# Editing a minibinder against a bacterial gamma-glutamylcyclotransferase

The target was glutathione-specific gamma-glutamylcyclotransferase from a Rhodospirillaceae bacterium, and the binder was an 80-residue minibinder.

Target sequence: MAREHWVFGYGSLMWQPDFPYVERRPALLTGWHRAHALYSTLSWGSAARPGLILTLVPGGECLGSVFRVAPGHWWRTQGYLRRREAAYRHILVPVHTRQGIVSALTFAADPRHPRYVGKQPLARGAMLVAQGEGRNGTSRGYLAGTISAIRGIGGQPEPALQRLQAKVGVIGKKIH

Starting binder sequence: MRRDDDDEDFIEFLKDAAEMVFGGDDPEFGIEFLKELVDAKDKDKAAREFLKAHGIKPLSKRTAADLAIGVRLARKHRSK

Modelled complex:
């Protein structure tokens, strides 16, 4: 009897999962919310142009996407995610879909990780996001992609994301 | 002068950068500090001398990194 393997994405995984999956559903995670609390110095930022990207922190709720991975791909997908999401704690959580609750792997804040900076004042967060550039793209692209993905599954971006995008836009006009 | 609107927009940008670096408790200090560094030939020396003249300890590594970002972006803004 094959066990189902699900991955819950709340940031770049929503629009750039980069692993094979056989099903994707909108999913609500309760008890956690996404927050710009992780410094990015390789993927969406660099040493010269550090960025800021999402983590899951306790409290609230988070609308994201859950991906079902075929059993034959699961070992390789776990290896990939272990490397991609190395800065996070890997946890198993229940998420709500229209078809029922599934148990999904996701990536929560690790306060012991050197790149975990916690929630930032809007000005600092917006400055970092506006100028963060890394090998996968920009922190502002990460933010825009996440907002677009939330809307694409019928959700509304959290007010904190909308305030950040607005401030990033203002800063971007001044520096780009 | 012809740069009055630019000066006001630049000062507003410096307020944002100062809030990033110093947290907003004394925005006038942060703006003055950034102004000094934006025009400095050697920004690291200018920063040390400014802090020393104001009786302030050397910046933490994190704050120094934020300051470097703020100065770079302020210079970029002004060159537009």
């Amino acid at each position: 009897m094959a066990r189902e393997h699900w991955v819950f994405g709340y940031g770049s995984l929503m629009w750039q999962p980069d692993f094979p999956y056989v099903e994707r559903r909108p999913a609500l995670l309760t008890g956690w919310h996404r927050a710009h609390a992780l410094y990015s110095t390789l993927s969406w930022g660099s040493a010269a142009r550090p960025g800021l990207i999402l983590t899951l922190v306790p409290g609230g709720e988070c609308l994201g996407s859950v991906f079902r991975v075929a059993p034959g791909h699961w070992w390789r997908t776990q290896g990939y995610l272990r490397r991609r999401e190395a800065a996070y704690r890997h946890i198993l959580v229940p998420v709500h879909t229209r078809q029922g609750i599934v148990s999904a792997l996701t990536f929560a804040a690790d306060p012991r990780h050197p790149r975990y900076v916690g929630k930032q004042p809007l000005a600092r967060g917006a400055m970092l996001v506006a100028q963060g550039e890394g090998r996968n793209g920009t922190s502002r692209g990460y933010l825009a992609g996440t907002i677009s993905a939330i809307r694409g599954i019928g959700g509304q971006p959290e007010p904190a994301l909308q305030r950040l995008q607005a401030k990033v836009g203002v800063i971007g006009k001044k520096i780009h | 002068m012809r740069r009055d609107d630019d000066d006001e927009d630049f000062i507003e940008f410096l307020k944002d950068a100062a809030e990033m670096v110093f947290g907003g408790d004394d925005p006038e200090f942060g703006i003055e500090f950034l102004k000094e560094l934006v025009d400095a030939k050697d920004k690291d020396k200018a920063a040390r001398e400014f802090l020393k003249a104001h009786g302030i300890k050397p910046l933490s590594k994190r704050t120094a990194a934020d300051l470097a970002i703020g100065v770079r972006l302020a210079r970029k803004h002004r060159s537009k």

The consequences of every sequence change were read from how a structure prediction model rated the interface, so structures and outcomes alike are computed, not measured.

## Round 1: Thr63 to Ala and His77 to Tyr

We began with two edits in the binder's fourth helix, Thr63 to Ala and His77 to Tyr. Together they were computed to be favorable, and both went into the parent sequence. The starting binder had no reliably placed pose, so there were no old contacts to compare. In the new model, Tyr77 lay against the target's Lys174, while Ala63 had no steady contact with the target. A plausible reading is that the broad aromatic ring gave the lysine's long chain a surface to rest on, though the pair was never separated.

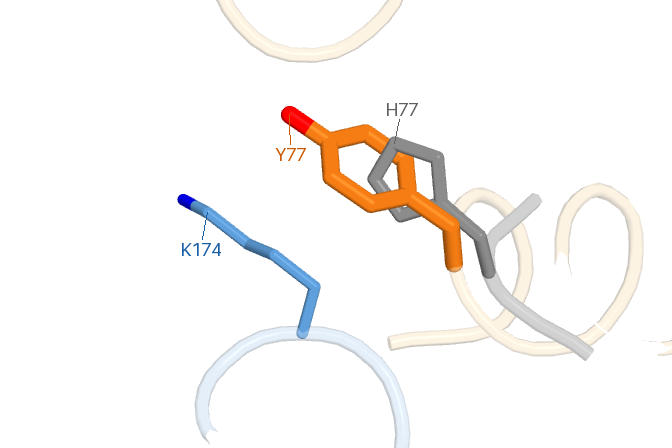
Close-up of His77 to Tyr, with the old side chain in gray, the new one in orange and the target's Lys174 in blue. In every panel, a dashed line is a polar contact in that particular model; only those that persist from model to model count as bonds in the text.

## Round 2: Asp7 to Ser and Phe33 to Ile

Next came Asp7 to Ser in helix 1 and Phe33 to Ile in helix 2. The pair was computed to be favorable, and the parent sequence took on both. Neither position had a steady target contact before or after, so the edits themselves don't explain the gain. The changes appeared elsewhere: the binder's Tyr77 now also packed against the target's Ile175, and Lys76 no longer sat near the like-charged Arg49 of the target. Against that, Lys80 lost its packing on the target's His176.

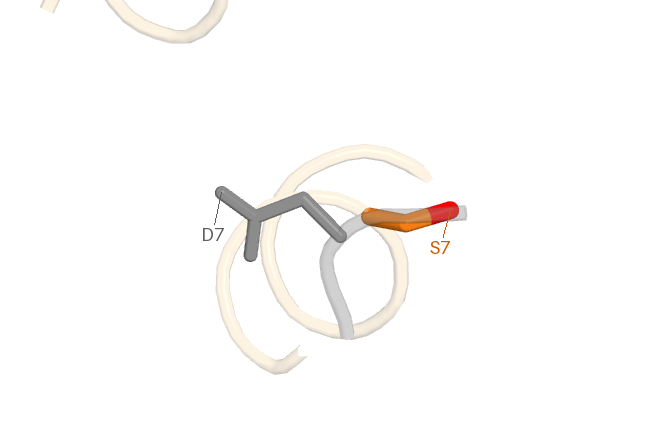
Close-up of Asp7 to Ser, where no target residue is close enough to be drawn.

## Round 3: Asp6 to Glu, Arg72 to Glu and Lys76 to Glu

This round placed three glutamates in the binder, at Asp6 in helix 1 and at Arg72 and Lys76 in helix 4. The set was computed to be strongly unfavorable, and the parent sequence stayed as it was. Asp6 had touched nothing steadily. Arg72 had packed on the target's Arg49 despite their like charge and hydrogen-bonded to Gln131, and Lys76 had packed on Ile175. With the edits, the model no longer settled on a pose. Glutamate should have suited Arg49 by charge, so charge alone doesn't account for the loss; the shorter side chains may have given up packing.

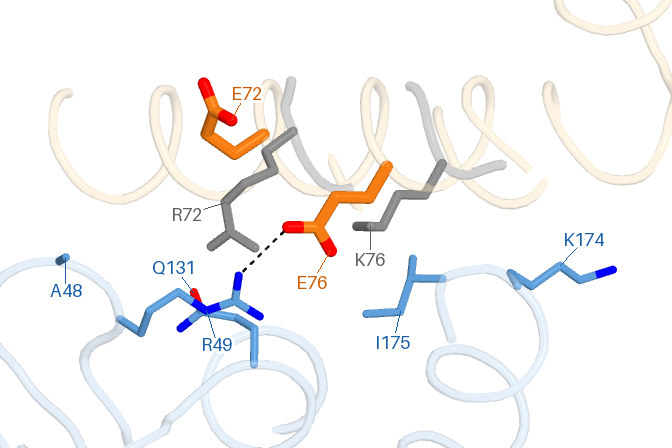
Close-up of Arg72 to Glu and Lys76 to Glu, with the target's Ala48, Arg49, Gln131, Lys174 and Ile175.

## Round 4: Asp6 to Leu and Lys76 to Ile

Two of the same positions came back, this time as Asp6 to Leu and Lys76 to Ile. The result was computed to be strongly unfavorable, and neither edit was kept. Lys76 had packed on the target's Ile175, and Asp6 had again made no steady contact. One might expect an isoleucine to sit comfortably against another isoleucine, yet the predicted pose became unreliable. The contacts don't explain why, and the two edits weren't tested apart.

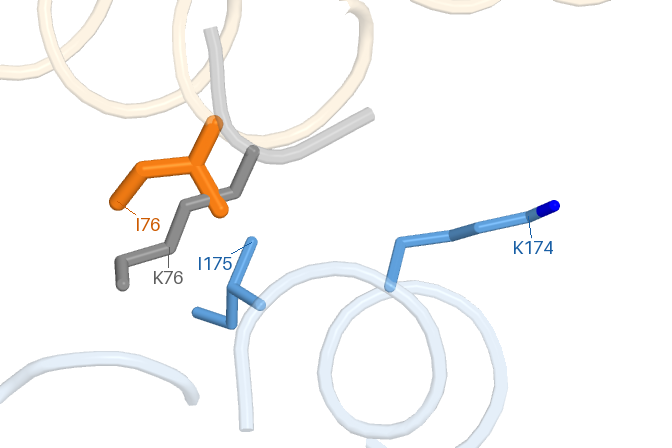
Close-up of Lys76 to Ile, with the target's Lys174 and Ile175.

## Round 5: Asp16 to Asn, Arg72 to Thr and Lys76 to Phe

Here the edits were Asp16 to Asn in helix 1, with Arg72 to Thr and Lys76 to Phe in helix 4. They were computed to be strongly unfavorable as a group, so the parent sequence was unchanged. Asp16 had formed a salt bridge with the target's Lys167 and packed on Ala123. Asparagine is similar in size but carries no charge, so the loss of that salt bridge is one likely contributor. Arg72's contacts with Arg49 and Gln131, and Lys76's with Ile175, were also put at risk, and no confident placement remained.

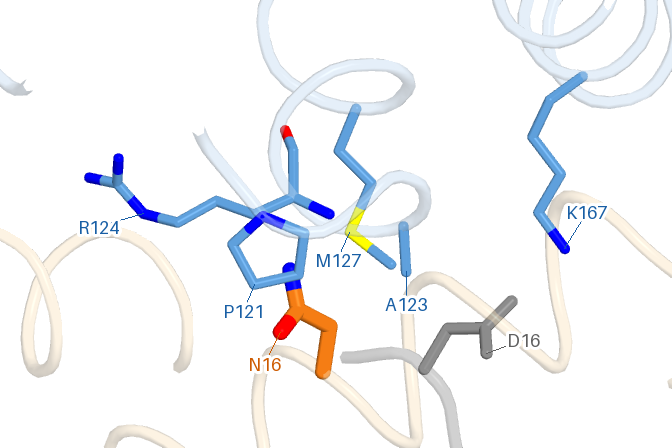
Close-up of Asp16 to Asn, laid onto the earlier design's pose, with the target's Pro121, Ala123, Arg124, Met127 and Lys167.

## Round 6: Ile69 to Ala, Arg72 to Leu and Tyr77 to His

All three edits in this round fell in helix 4: Ile69 to Ala, Arg72 to Leu and Tyr77 to His. The combination was computed to be strongly unfavorable, and it was dropped. Ile69 had packed on the target's Pro50 and Gln131, Arg72 on Arg49, and Tyr77 on Lys174 and Ile175. Each replacement was smaller than the residue it displaced, which may have thinned the packing along the helix. The model lost its confident pose, and we can't say which edit mattered most.

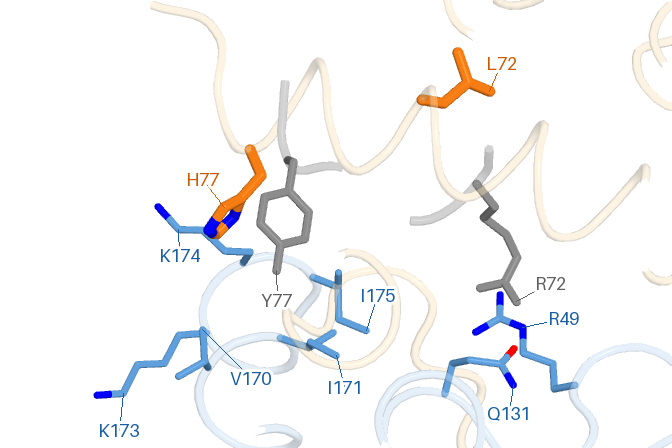
Close-up of Tyr77 to His and Arg72 to Leu, laid onto the earlier design's pose, with the target's Arg49, Gln131, Val170, Ile171, Lys173, Lys174 and Ile175.

## Round 7: Phe13 to Leu, Arg62 to Val and Gly70 to Ala

The edits now were Phe13 to Leu in helix 1, plus Arg62 to Val and Gly70 to Ala in helix 4. This set was computed to be favorable, and all three entered the parent sequence. Phe13 had packed on the target's Met127; Leu13 kept that contact and added Ile175. Arg62 had sat near the like-charged Arg124, and Val62 only grazed Arg124 and Tyr39. Removing that repulsion may have helped. Gly70 and Ala70 had no steady contact.

The trade wasn't all one way. Glu19 gained packing on Ala123, and Lys76 gained a hydrogen bond to the backbone of Ile175 but came close to Arg49 again. Asp9 lost a salt bridge with Lys174, Asp16 its packing on Ala123, and Ala17 its packing on Met127.

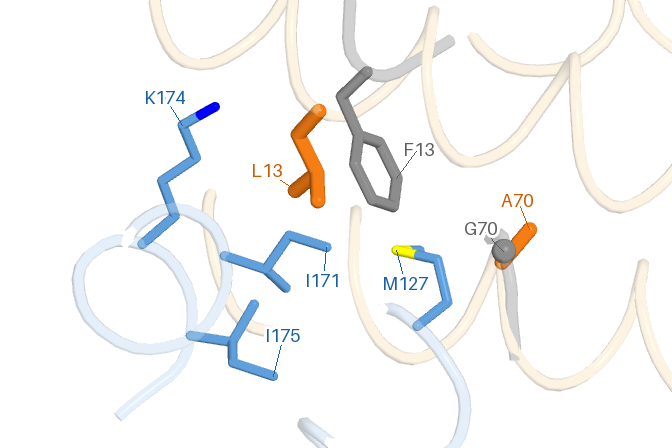
Close-up of Phe13 to Leu and Gly70 to Ala, with the target's Met127, Ile171, Lys174 and Ile175.

## Round 8: Asp66 to Glu and Leu73 to His

Two helix 4 residues changed: Asp66 to Glu and Leu73 to His. Their joint effect was computed to be strongly unfavorable, and the parent sequence held. Asp66 had formed a salt bridge with the target's Arg124, and Leu73 had packed on Met127, Gln131 and Ile175. Glutamate keeps the negative charge, so the likelier problem was a polar histidine in a largely greasy spot, though the round doesn't isolate it. The predicted pose was no longer dependable.

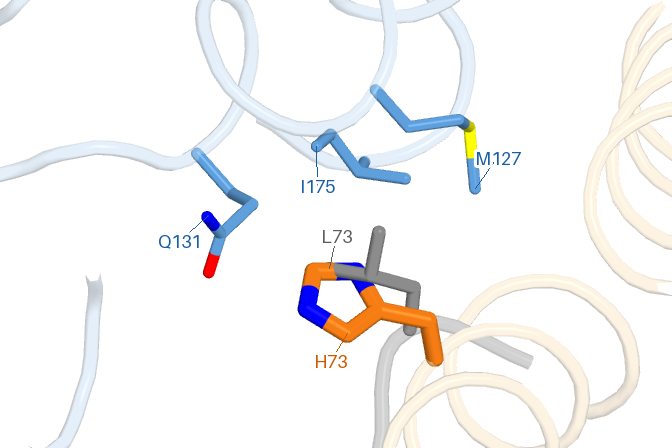
Close-up of Leu73 to His, laid onto the earlier design's pose, with the target's Met127, Gln131 and Ile175.

## Round 9: Asp9 to Thr and Lys76 to Val

This time it was Asp9 to Thr in helix 1 and Lys76 to Val in helix 4. The pair was computed to be strongly unfavorable, and neither was adopted. Asp9 had packed on the target's Lys174. Lys76 had packed on Ile175 and hydrogen-bonded to its backbone, while tolerating the nearby Arg49. Valine's side chain can't make a hydrogen bond, which may be part of the cost, but Asp9 changed too, and the pose was lost.

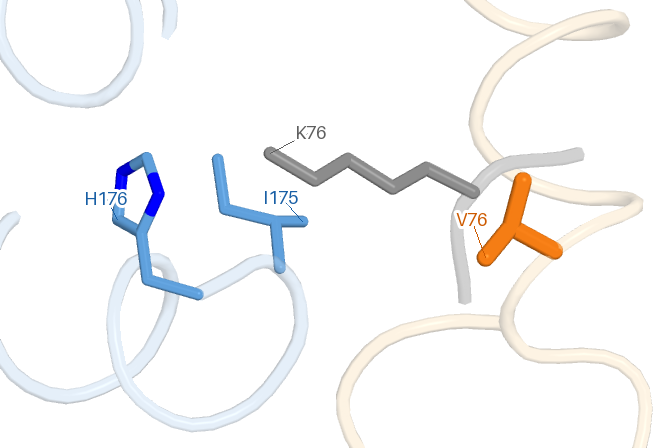
Close-up of Lys76 to Val, laid onto the earlier design's pose, with the target's Ile175 and His176.

## Round 10: Val62 to Phe and Asp66 to Tyr

Staying in helix 4, the next edits were Val62 to Phe and Asp66 to Tyr. They were computed to be strongly unfavorable, so the parent sequence kept Val62 and Asp66. Val62 had made only light contact with the target's Tyr39 and Arg124, whereas Asp66 had held a salt bridge with Arg124. Tyrosine has no negative charge to offer that arginine, a probable weakness. The model found no confident pose, and Phe62 may have contributed.

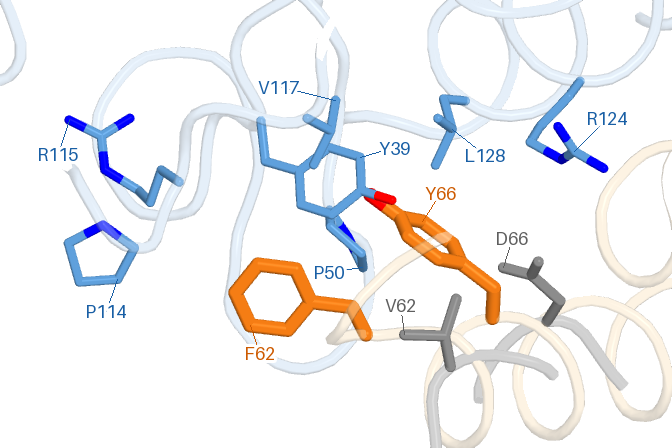
Close-up of Asp66 to Tyr and Val62 to Phe, with the target's Tyr39, Pro50, Pro114, Arg115, Val117, Arg124 and Leu128.

## Round 11: Ile56 to Lys and Ala64 to Arg

Ile56 to Lys, in a loop, was joined by Ala64 to Arg in helix 4. Together they were computed to be favorable, and both were carried forward. Neither residue had a steady target contact before or after, so the interface doesn't explain the gain. Charged side chains generally suit a water-facing surface, but that is as far as the evidence lets us go.

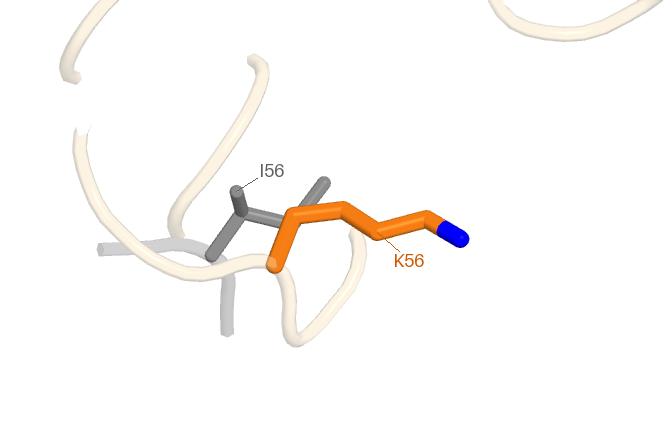
Close-up of Ile56 to Lys, where no target residue is close enough to be drawn.

## Round 12: Glu12 to Gln and Leu73 to Tyr

Glu12 to Gln in helix 1 was paired with Leu73 to Tyr in helix 4. The outcome was computed to be strongly unfavorable, and the parent sequence didn't change. Tyr73 actually looked busy: it packed on the target's Met127, Ile171 and Ile175 and hydrogen-bonded to Gln131 and to the backbone of Met127. But Gln12, being uncharged, lost Glu12's salt bridge with Lys174 and merely brushed that residue.

Around them, Ala17 gained packing on Met127, while Leu13 lost Ile175, Ile69 lost Pro50, and Lys76 lost its hydrogen bond to the backbone of Ile175. More contacts at one residue didn't make a better predicted interface.

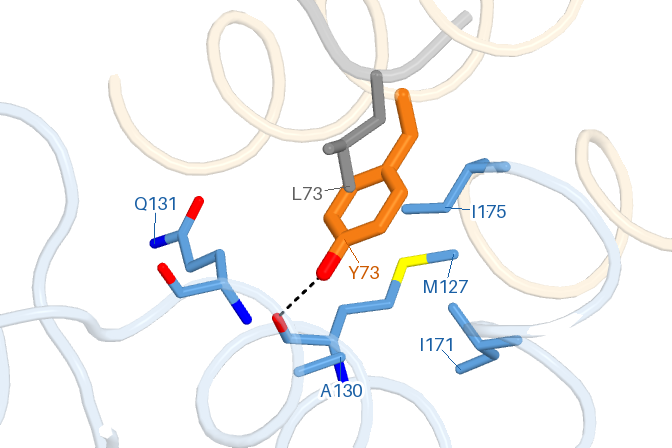
Close-up of Leu73 to Tyr, with the target's Met127, Ala130, Gln131, Ile171 and Ile175.

## Round 13: Asp9 to Gly and Asp16 to Met

Two helix 1 aspartates were replaced, Asp9 to Gly and Asp16 to Met. That was computed to be strongly unfavorable, and both aspartates stayed. Asp9 had packed on the target's Lys174, and Asp16 had paired with Lys167. Both edits removed a negative charge facing a lysine, a reasonable cause for the loss of a confident pose, although the two weren't tried separately.

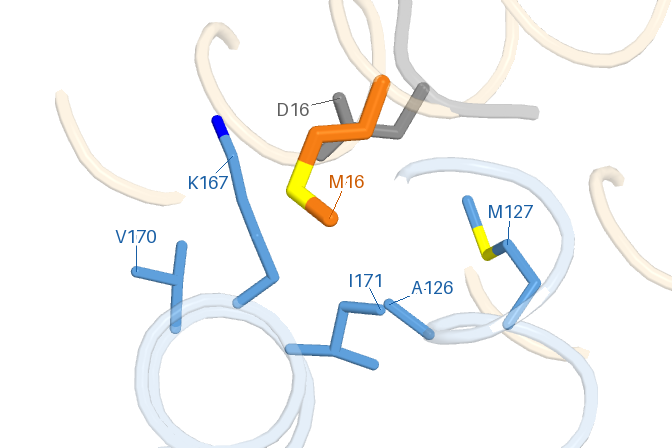
Close-up of Asp16 to Met, with the target's Ala126, Met127, Lys167, Val170 and Ile171.

## Round 14: Asp16 to Asn and Val62 to Glu

Asp16 to Asn returned, now beside Val62 to Glu in helix 4. Again the result was computed to be strongly unfavorable, and the parent sequence stood. Asp16 had kept its salt bridge with the target's Lys167, and Val62 had only lightly touched Arg124. A glutamate near an arginine sounds agreeable, so the missing charge at position 16 is the more natural suspect, but no variant settled it. The pose became uncertain.

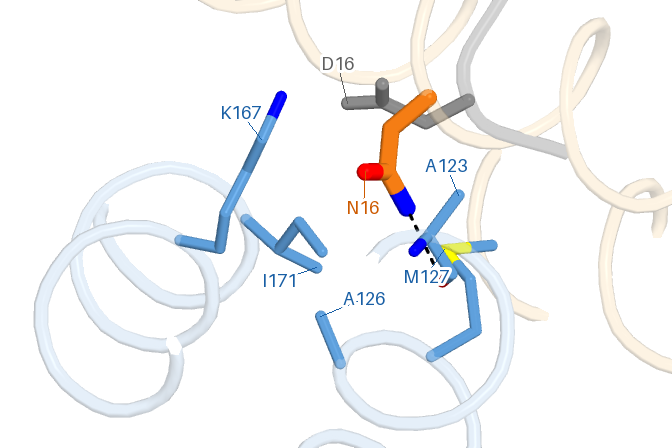
Close-up of Asp16 to Asn, with the target's Ala123, Ala126, Met127, Lys167 and Ile171.

## Round 15: Lys43 to Val, Arg48 to Lys and Leu73 to Val

Lys43 to Val and Arg48 to Lys, both in helix 3, arrived with Leu73 to Val in helix 4. The trio was computed to be favorable and joined the parent sequence. The helix 3 positions had no steady target contact in either version. Leu73 had packed on the target's Gln131 and Ile175; Val73 kept both and added Met127, so a compact greasy side chain seems to suit this spot. Lys80 also gained packing on Ile175 and a hydrogen bond to the backbone of Lys173, while Lys76 lost its hydrogen bond to the backbone of Ile175.

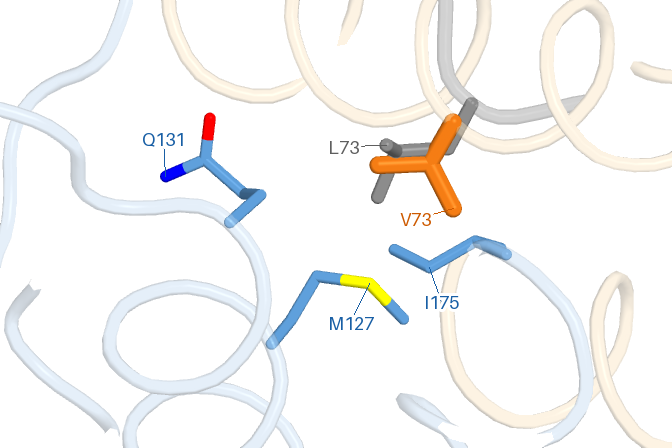
Close-up of Leu73 to Val, with the target's Met127, Gln131 and Ile175.

## Round 16: Asp25 to Glu and Arg72 to Tyr

A loop edit, Asp25 to Glu, accompanied Arg72 to Tyr in helix 4. The two were computed to be favorable, and both were retained. Residue 25 had no steady contact either way. Arg72 had packed on the target's like-charged Arg49 and hydrogen-bonded to Gln131; Tyr72 gave up that bond but still packed on Arg49. An aromatic ring can lie against an arginine without repelling it, which may explain the benefit. Nearby, Ile69 exchanged packing on Pro50 for packing on Arg49.

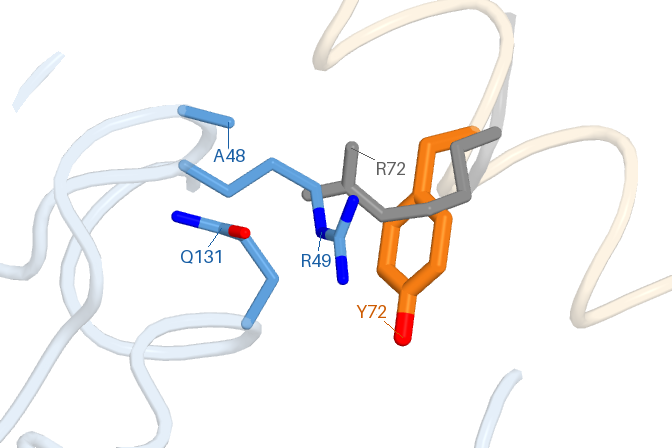
Close-up of Arg72 to Tyr, with the target's Ala48, Arg49 and Gln131.

## Round 17: Glu12 to Asn and Leu13 to Arg

Neighboring helix 1 residues changed here, Glu12 to Asn and Leu13 to Arg. The pair was computed to be strongly unfavorable, and the parent sequence was left alone. Glu12 had by now only grazed the target's Lys174, while Leu13 had packed on Lys174 and Ile175. Arginine brings a positive charge up to a lysine, a likely source of trouble, and the model lost its confident pose.

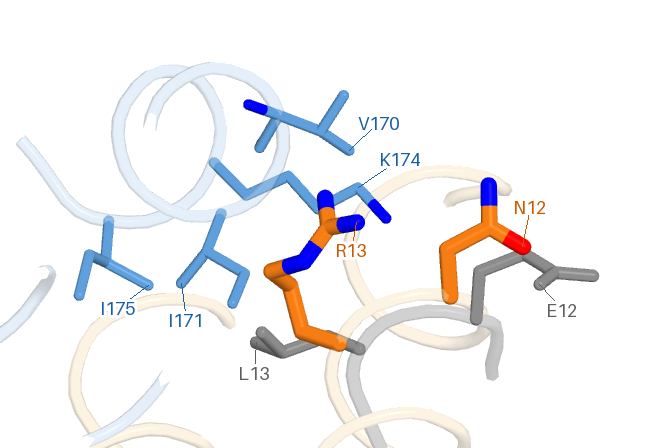
Close-up of Leu13 to Arg and Glu12 to Asn, laid onto the earlier design's pose, with the target's Val170, Ile171, Lys174 and Ile175.

## The best sequence and what this target wants

The overall best was the parent sequence as it stood after the Arg72 to Tyr round. It was computed to be far more favorable than the start, with a confidently predicted interface.

Best binder sequence: MRRDDDSEDFIELLKDAAEMVFGGEDPEFGIEILKELVDAKDVDKAAKEFLKAHGKKPLSKVARADLAIAVYVARKYRSK

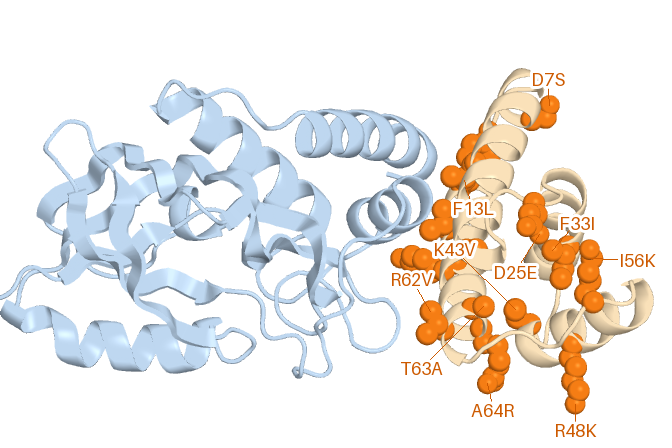
The whole final complex, with the target in pale blue, the binder in pale orange and the side chains that differ from the start as orange spheres.

The predictions favor a binder that presents two helices, the first and the fourth, to a target surface rich in positive charge with greasy patches between. On helix 1, they favor keeping acids at Asp9 and Asp16, facing the target's Lys174 and Lys167. Every replacement tried at either position lost, though always alongside another edit. Glu12, near Lys174, followed the same pattern. Leu13 suits the greasy stretch by Ile175, where arginine fared badly in company with another change.

On helix 4, Asp66 is best left to pair with Arg124. Position 73 favors a compact greasy residue: valine was in a winning set, while histidine and tyrosine were in losing ones. Tyrosines at 72 and 77 rest on Arg49 and Lys174; glutamate, threonine and leucine at 72, and histidine at 77, all appeared in losing sets. Ile69 packs on Arg49 and Gln131, and its one trial as alanine failed with two other edits.

Lys76 is the puzzle. Glutamate, isoleucine, phenylalanine and valine all lost there, always in company, so the predictions favor keeping the lysine even though its contacts don't fully say why. Above all, avoid stripping acids that face the target's lysines and arginines, or bringing new positive charge up to them. And remember that some gains came from edits that never touched the target, whose cause remains open.